# A nanobody against a Brix domain-containing protein

Target, a Brix domain-containing protein from Candidatus Methanosuratincola, or possibly one domain of it: MTILLTTSLRPSQRTRTLCNDLAACCAAFSTFTRGKTSLPYLFEYARSKNSSKLWLVHSRFGGPSLIECYKTGDPRPVASLLIKRVQLIRELAVRSPTSTRHRPLVLPAPEREDLIPLYECLKQMLGEHASPNSGAKATELRLEFSHGAPEIFFIDSVSKLPCGPSIYLRSFRCGL

Starting nanobody (VHH): EVQLVESGGGLVQAGGSLRLSCVASGITDPSSLRAWYRQPPGNERDWVATIFGRSLNYADSVKGRFTVSRDNAKNTLYLQMNSLEPEDTATYYCWDRRNNIWGQGTLVTVSS

The two are predicted to dock like this:
């Protein structure tokens, strides 16, 4: 089943594009246009789609600023990613030559120990989509630590080239 | 500021070997994803090989003939090209994902 992906109310265009980019690079996400719907309605909709997770992307100052992850039905976020900036698919200089939209998402374990806390956070946020490999062609969610800040990005498992957005983080929290 | 400079291109006969270098200047992370691409004359830039951490990946057309490696002490990425064919004629570029930069390229010409 997919993770339901939507925005806060009145999202910026860059926030909408980030959601579309996430859904375009792997099969793990399904987008929902927020409109004026409430959080309880989002949970009812997520239930109707058998989605156990909901990601809510907030906007600030014209761009995506925060991703909150909810377990469907629980109004307390289980994780949050505070966004420093994003690099959208259209802004990539290099990208995989093949579409990855229908591929499963995998979350390979990072080699660096200082990325383990973020890795554990993403395992909670992704649920069933946090498998370390698929045995098939996949979209890999990879982690890097750049200039004192963590980054998540998406690569094609075959070419190892970018196939989705990059998200640079200010901070993250899990297990609330 | 990070810059990439490719070198080692030249004219070589079919069946020959050539080693390309990509020297990074500035502060780089040796675990960063880097790739080799090539652009044949009159064609689009094609992926050749990727190194990311300990993971090495190759396009089918070069698998078994080309080897990518890294010397972290010299901030240098290498592409060892063996059993060269005329179809390998191209300008070869290295790319660094973290800084989203290319080098200027180095021309490889393989004659029959």

The site spans several target strands and neighboring loops. The strands present an acidic pair, Glu144 and Glu151, along with Arg142 and the hydrophobic Phe153 and Ile155. The loops add Val94, Glu111 and the stretch from Val158 to Pro162. The nanobody starts with CDR3 at the acidic pair, CDR2 reaching from the strands to the Ser159 loop, and framework aromatics against target Val94 and Leu161.

Numbering is sequential along each chain, and all mutations are in the binder. The structures and binding effects are computed rather than measured, so they may be mistaken.

## CDR1, CDR3 and the acidic pair

The mutant p.Ala35Lys/p.Arg98Asp is expected to be a much weaker binder than the start, which remains the working design. Arg98 in CDR3 forms a salt bridge with target Glu144, while Ala35 in CDR1 only grazes target Leu161. Aspartate could repel the glutamate and lysine could be hard to accommodate, but the mutant has no reliable placement and the two effects cannot be separated.

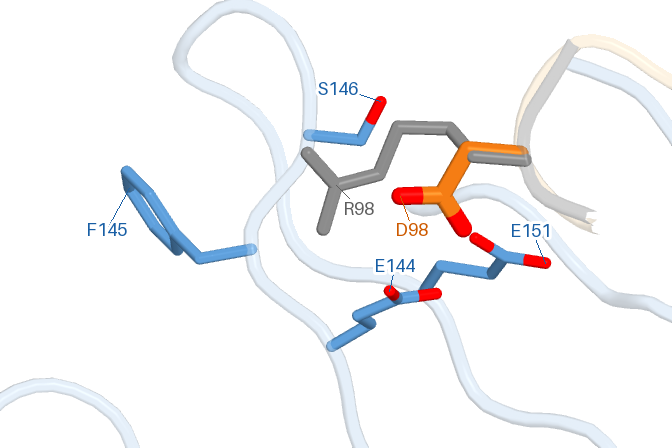
The p.Arg98Asp mutation overlaid on the earlier pose, with the old side chain gray, the new one orange and target Glu144, Phe145, Ser146 and Glu151 blue. Dashes in these pictures mark polar contacts in a single prediction; a bond that most other predictions lack is treated as absent in the text.

In CDR1, p.Asp29Phe is computed to be strongly favorable and joins the working design. The aspartate only brushes target Phe145, and the phenylalanine has no lasting partner, so direct contact does not explain the gain. Elsewhere, the binder's Ser32 backbone gains a hydrogen bond to target Glu144, and binder Asn100 bonds to the target backbone at Glu91 and Ala93. Perhaps the loops settle differently.

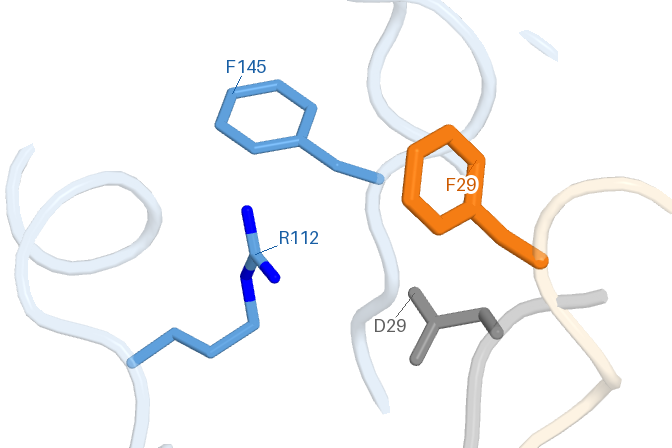
The p.Asp29Phe mutation with target Arg112 and Phe145.

With p.Arg97Ala in CDR3, we expect a much weaker binder. The arginine forms salt bridges with target Glu144 and Glu151 and rests against Phe153. Alanine has neither the charge nor the reach for this, a likely reason the mutant finds no convincing place on the target.

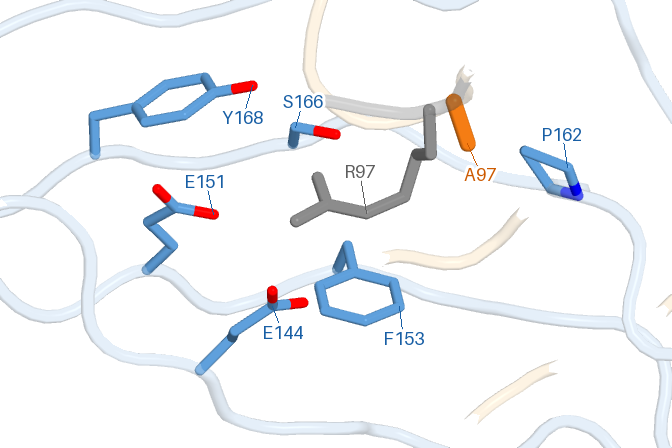
The p.Arg97Ala mutation overlaid on the earlier pose, near target Glu144, Glu151 and Phe153.

At the same position, p.Arg97Met is computed to be strongly unfavorable. Methionine lies against target Phe153 and Pro162, but the salt bridges go, as does the bond from binder Ser32 to target Glu144. New packing by binder Phe52, Arg54 and Arg98 does not compensate. Length alone seems insufficient beside these carboxylates, and Arg97 stays.

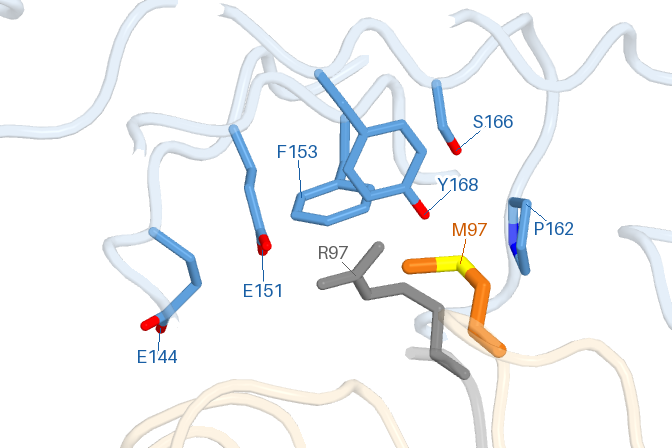
The p.Arg97Met mutation among target Glu144, Glu151, Phe153 and Pro162.

## CDR2 and CDR3 along the strands and loops

The CDR2 mutation p.Asn57Ser is expected to give a stronger binder and is carried forward. Serine keeps the hydrogen bond to the target's Val158 backbone and the contact with Ser159, but gives up Lys160. Binder Tyr37 also leaves target Leu161. These losses do not explain a gain, though a smaller residue may make the same bond with less strain.

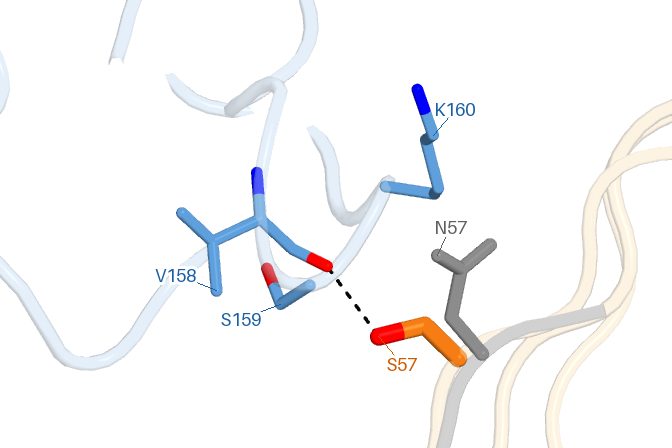
The p.Asn57Ser mutation beside target Val158, Ser159 and Lys160.

Changing both loops with p.Phe52Leu/p.Arg98Ser is computed to be favorable, and both mutations enter the working design. Leucine keeps target Arg142 and Ile155 and exchanges Phe153 for Lys160, which binder Ser57 now touches too. Serine at 98 makes only glancing contacts, giving up salt bridges to target Glu144 and Glu151 and hydrogen bonds to Ser146 and the Phe145 backbone. That network appears dispensable here, although neither mutation can be credited alone.

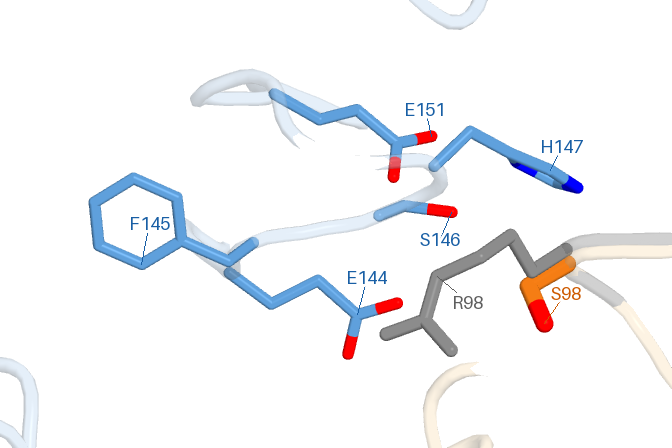
The p.Arg98Ser mutation with target Glu144, Phe145, Ser146, His147 and Glu151.

On this background, p.Arg97Phe is expected to be a weaker binder, so arginine is retained. The ring keeps contact with target Phe153 and Pro162 and adds Leu92, but loses the salt bridges and a hydrogen bond to target Ser166. Aromatic packing probably repays only part of the polar loss.

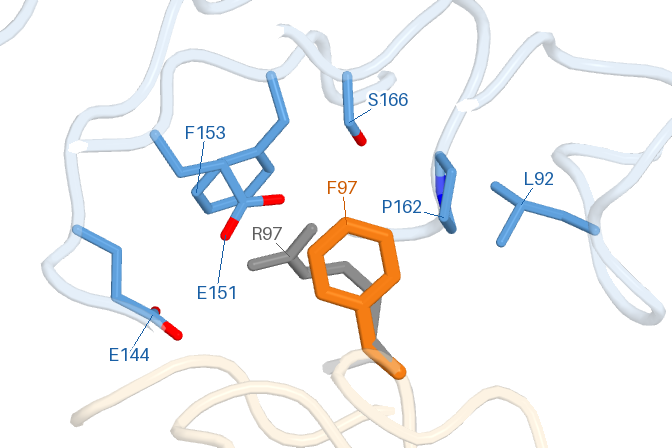
The p.Arg97Phe mutation among target Leu92, Glu144, Glu151, Phe153 and Pro162.

Back in CDR2, p.Leu52Thr is computed to be highly unfavorable. Leucine fits against target Arg142, Ile155 and Lys160, whereas threonine loses the isoleucine and hardly reaches the others. Binder Arg54 engages target Glu111 more closely, but binder Asn100 and Trp102 lose their packing with target Leu92 and Ala93, respectively. Since phenylalanine and leucine both reach the Ile155 patch, it seems to need a sizable hydrophobic side chain.

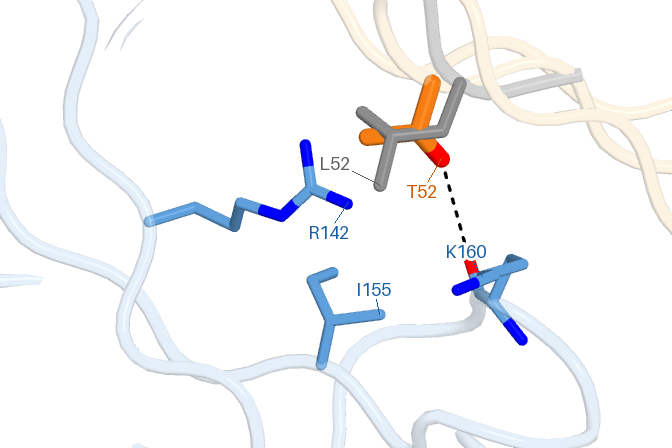
The p.Leu52Thr mutation facing target Arg142, Ile155 and Lys160.

## Around target Arg142 and Glu144

A much weaker binder is expected from p.Ser32Leu in CDR1. Serine hydrogen-bonds to target Glu144. Leucine bonds to it through the backbone and presses against both it and Phe153, while binder Leu33 picks up target Ile155. Despite the extra contact, a hydrocarbon is probably a poor substitute for a hydroxyl beside this carboxylate.

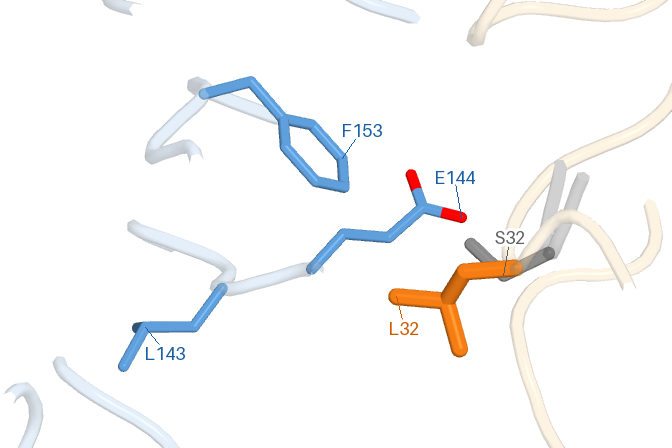
The p.Ser32Leu mutation with target Leu143, Glu144 and Phe153.

The CDR3 mutation p.Arg97Thr is computed to be very unfavorable, and the mutant cannot be placed with confidence. Short and neutral, threonine presumably cannot replace the arginine's links to target Glu144, Glu151 and Ser166. Like alanine, methionine and phenylalanine, it removes the positive charge facing the acidic pair.

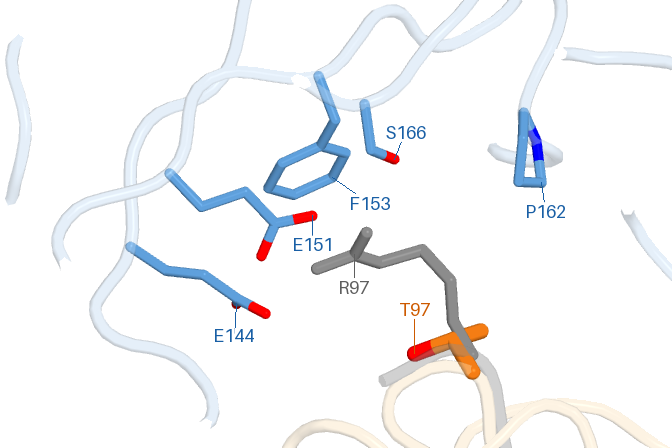
The p.Arg97Thr mutation overlaid on the earlier pose, near target Glu144, Glu151, Phe153 and Ser166.

For p.Thr50Glu in CDR2, the computed effect is strongly unfavorable. Threonine bonds to the target's Ser159 backbone and lies against Lys160. Glutamate instead pairs with target Arg142, and the nanobody shifts. Binder Leu33 and Tyr37 find new hydrogen bonds, but Ser32 loses target Glu144, Tyr37 loses target Val94 and Trp47 loses target Ser159. The salt bridge apparently costs too much of the existing fit.

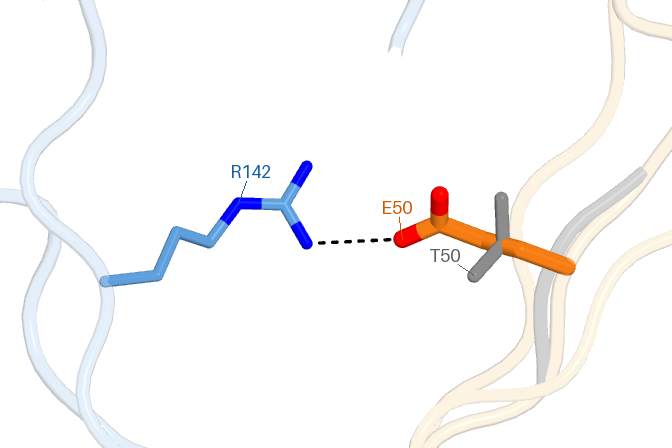
The p.Thr50Glu mutation beside target Arg142, with the old binder overlaid on the new pose.

The mutant p.Ser32Arg/p.Ser98Ile is expected to be a far weaker binder. Arginine forms a salt bridge with target Glu111 and meets Glu144 through packing and a backbone bond, while isoleucine rests on target Ser146 and His147. Meanwhile binder Leu52 loses target Ile155 and Lys160, and binder Ser57 also leaves that lysine. Extra bulk at either position may loosen CDR2.

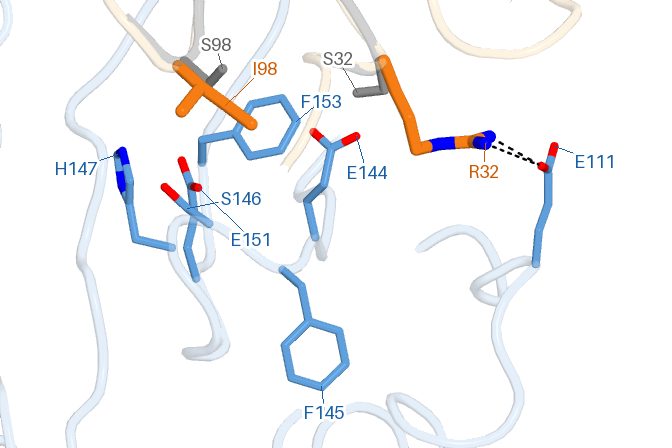
The p.Ser32Arg/p.Ser98Ile mutations with target Glu111, Glu144, Ser146 and His147.

## The rim and the loop from Val158 to Pro162

In CDR1, p.Phe29Leu is computed to be unfavorable. Phenylalanine only skims target His147, leucine has no consistent partner, and binder Leu33 gains contact with target Ile155. None of this explains the loss. Since phenylalanine outperforms both aspartate and leucine, its ring may help shape the loop.

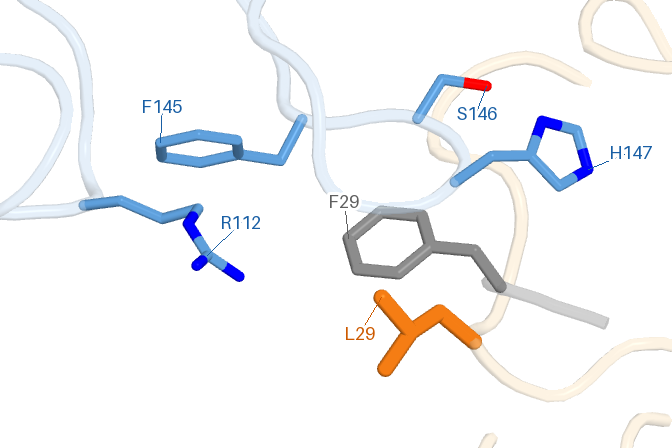
The p.Phe29Leu mutation with target Arg112, Phe145, Ser146 and His147.

From p.Leu33Arg/p.Trp95Met we expect a much weaker binder, and no dependable complex emerges. Leu33 in CDR1 sits at the edge of target Ile155, Lys160 and Pro162, while Trp95 in CDR3 covers target Val94 and Pro162. A positive charge near the lysine could be responsible, as could losing the broad indole ring.

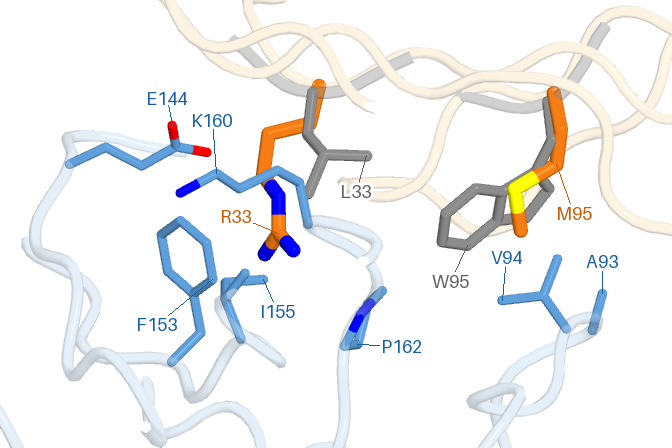
The p.Leu33Arg/p.Trp95Met mutations overlaid on the earlier pose, near target Val94, Ile155, Lys160 and Pro162.

The pair p.Phe29Tyr/p.Ser55Tyr is computed to be highly unfavorable. Ser55 in CDR2 lies against target Lys160, where a tyrosine might not fit, and a hydroxyl on ring 29 could disturb CDR1. With the mutant's orientation uncertain, neither idea can be checked.

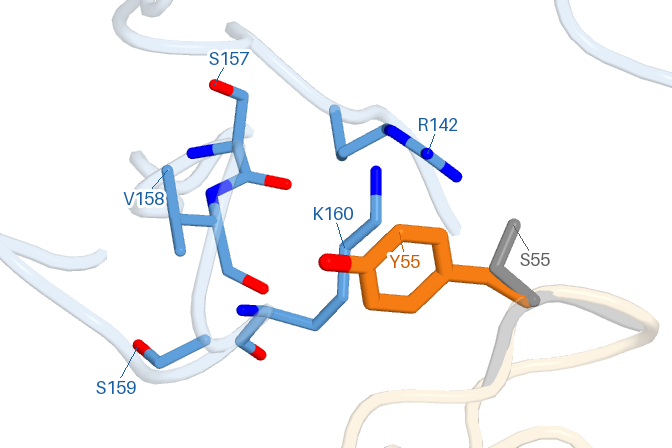
The p.Ser55Tyr mutation overlaid on the earlier pose, near target Arg142, Val158, Ser159 and Lys160.

Combining p.Thr50Leu/p.Ser98Val is expected to give a far weaker binder, with no well-defined binding mode. Leucine lacks the hydroxyl that suits the target's Ser159 backbone, and valine puts a branched hydrocarbon near target Glu144 and Ser146. The threonine is the more obvious suspect, but this mutant does not isolate it.

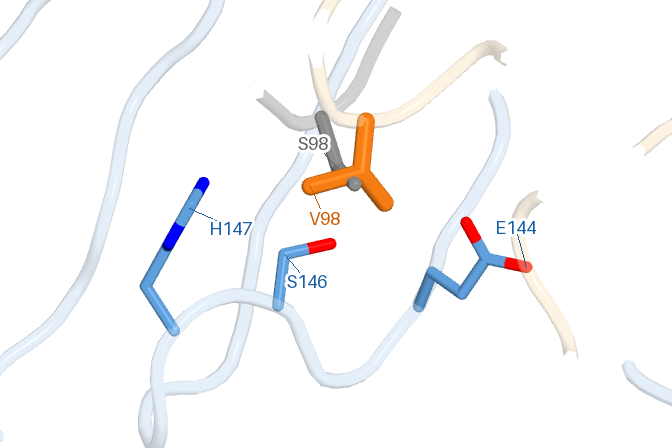
The p.Ser98Val mutation with target Glu144, Ser146 and His147.

The computed effect of p.Arg54Lys/p.Trp95Val is strongly unfavorable, and the placement is unreliable. Lysine keeps the charge with which Arg54 in CDR2 pairs with target Glu111, but has less reach. Valine offers target Val94 and Pro162 much less surface than tryptophan. Either could contribute.

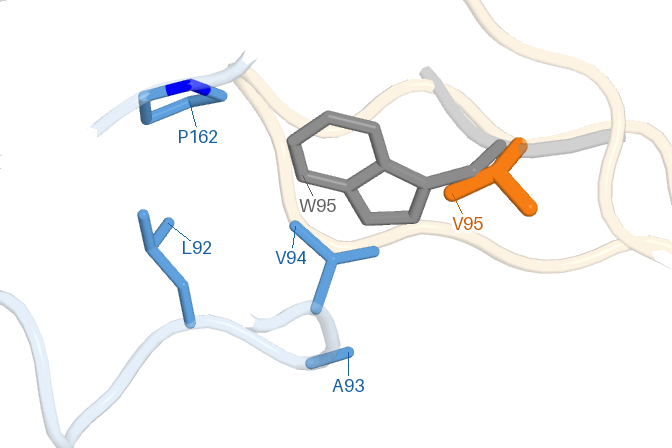
The p.Trp95Val mutation overlaid on the earlier pose, near target Leu92, Ala93, Val94 and Pro162.

In CDR2, p.Ser57Thr is expected to be a much weaker binder, so serine stays. Threonine still touches target Lys160, but its hydrogen bond moves from the target's Val158 backbone to that of Ser159. Asparagine and serine both bond to Val158, suggesting that the branching methyl forces a less suitable geometry.

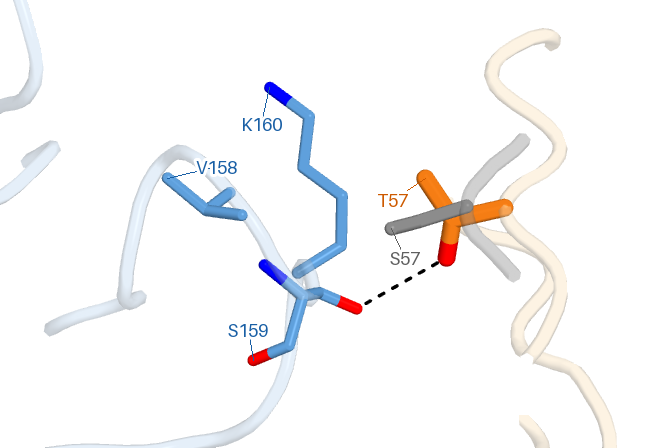
The p.Ser57Thr mutation beside target Val158, Ser159 and Lys160.

## The whole interface

The best design overall carries p.Asp29Phe/p.Phe52Leu/p.Asn57Ser/p.Arg98Ser. It is expected to be a much stronger binder than the start, and its interface is predicted with confidence.

Final nanobody: EVQLVESGGGLVQAGGSLRLSCVASGITFPSSLRAWYRQPPGNERDWVATILGRSLSYADSVKGRFTVSRDNAKNTLYLQMNSLEPEDTATYYCWDRSNNIWGQGTLVTVSS

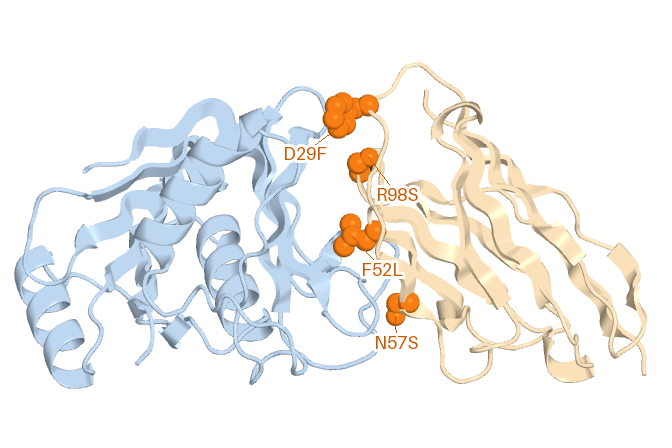
The final complex, with the target pale blue, the binder pale orange and the side chains that differ from the start as orange spheres.

The predictions most consistently favor arginine at binder position 97, pairing with target Glu144 and Glu151 while lying against Phe153 and Pro162. They also favor small hydroxyl-bearing residues at 32, 50 and 57, bonding respectively to target Glu144 and the backbones of Ser159 and Val158. Position 52 needs a hydrophobic side chain long enough to reach target Ile155, and phenylalanine is preferred at 29, apparently for indirect reasons.

Serine suffices at binder position 98, at least alongside Leu52. Binder Trp95 and Arg54 look worth keeping, though neither is changed alone. Binder Tyr37, Trp47, Asn99, Asn100 and Trp102 complete the modelled interface and are untested.

The predictions argue against neutral residues at 97, bulk at 32, glutamate at 50, a short polar residue at 52 and branching at 57. They favor preserving the fit across the acidic pair and the Ser159 loop over adding contacts that disturb it.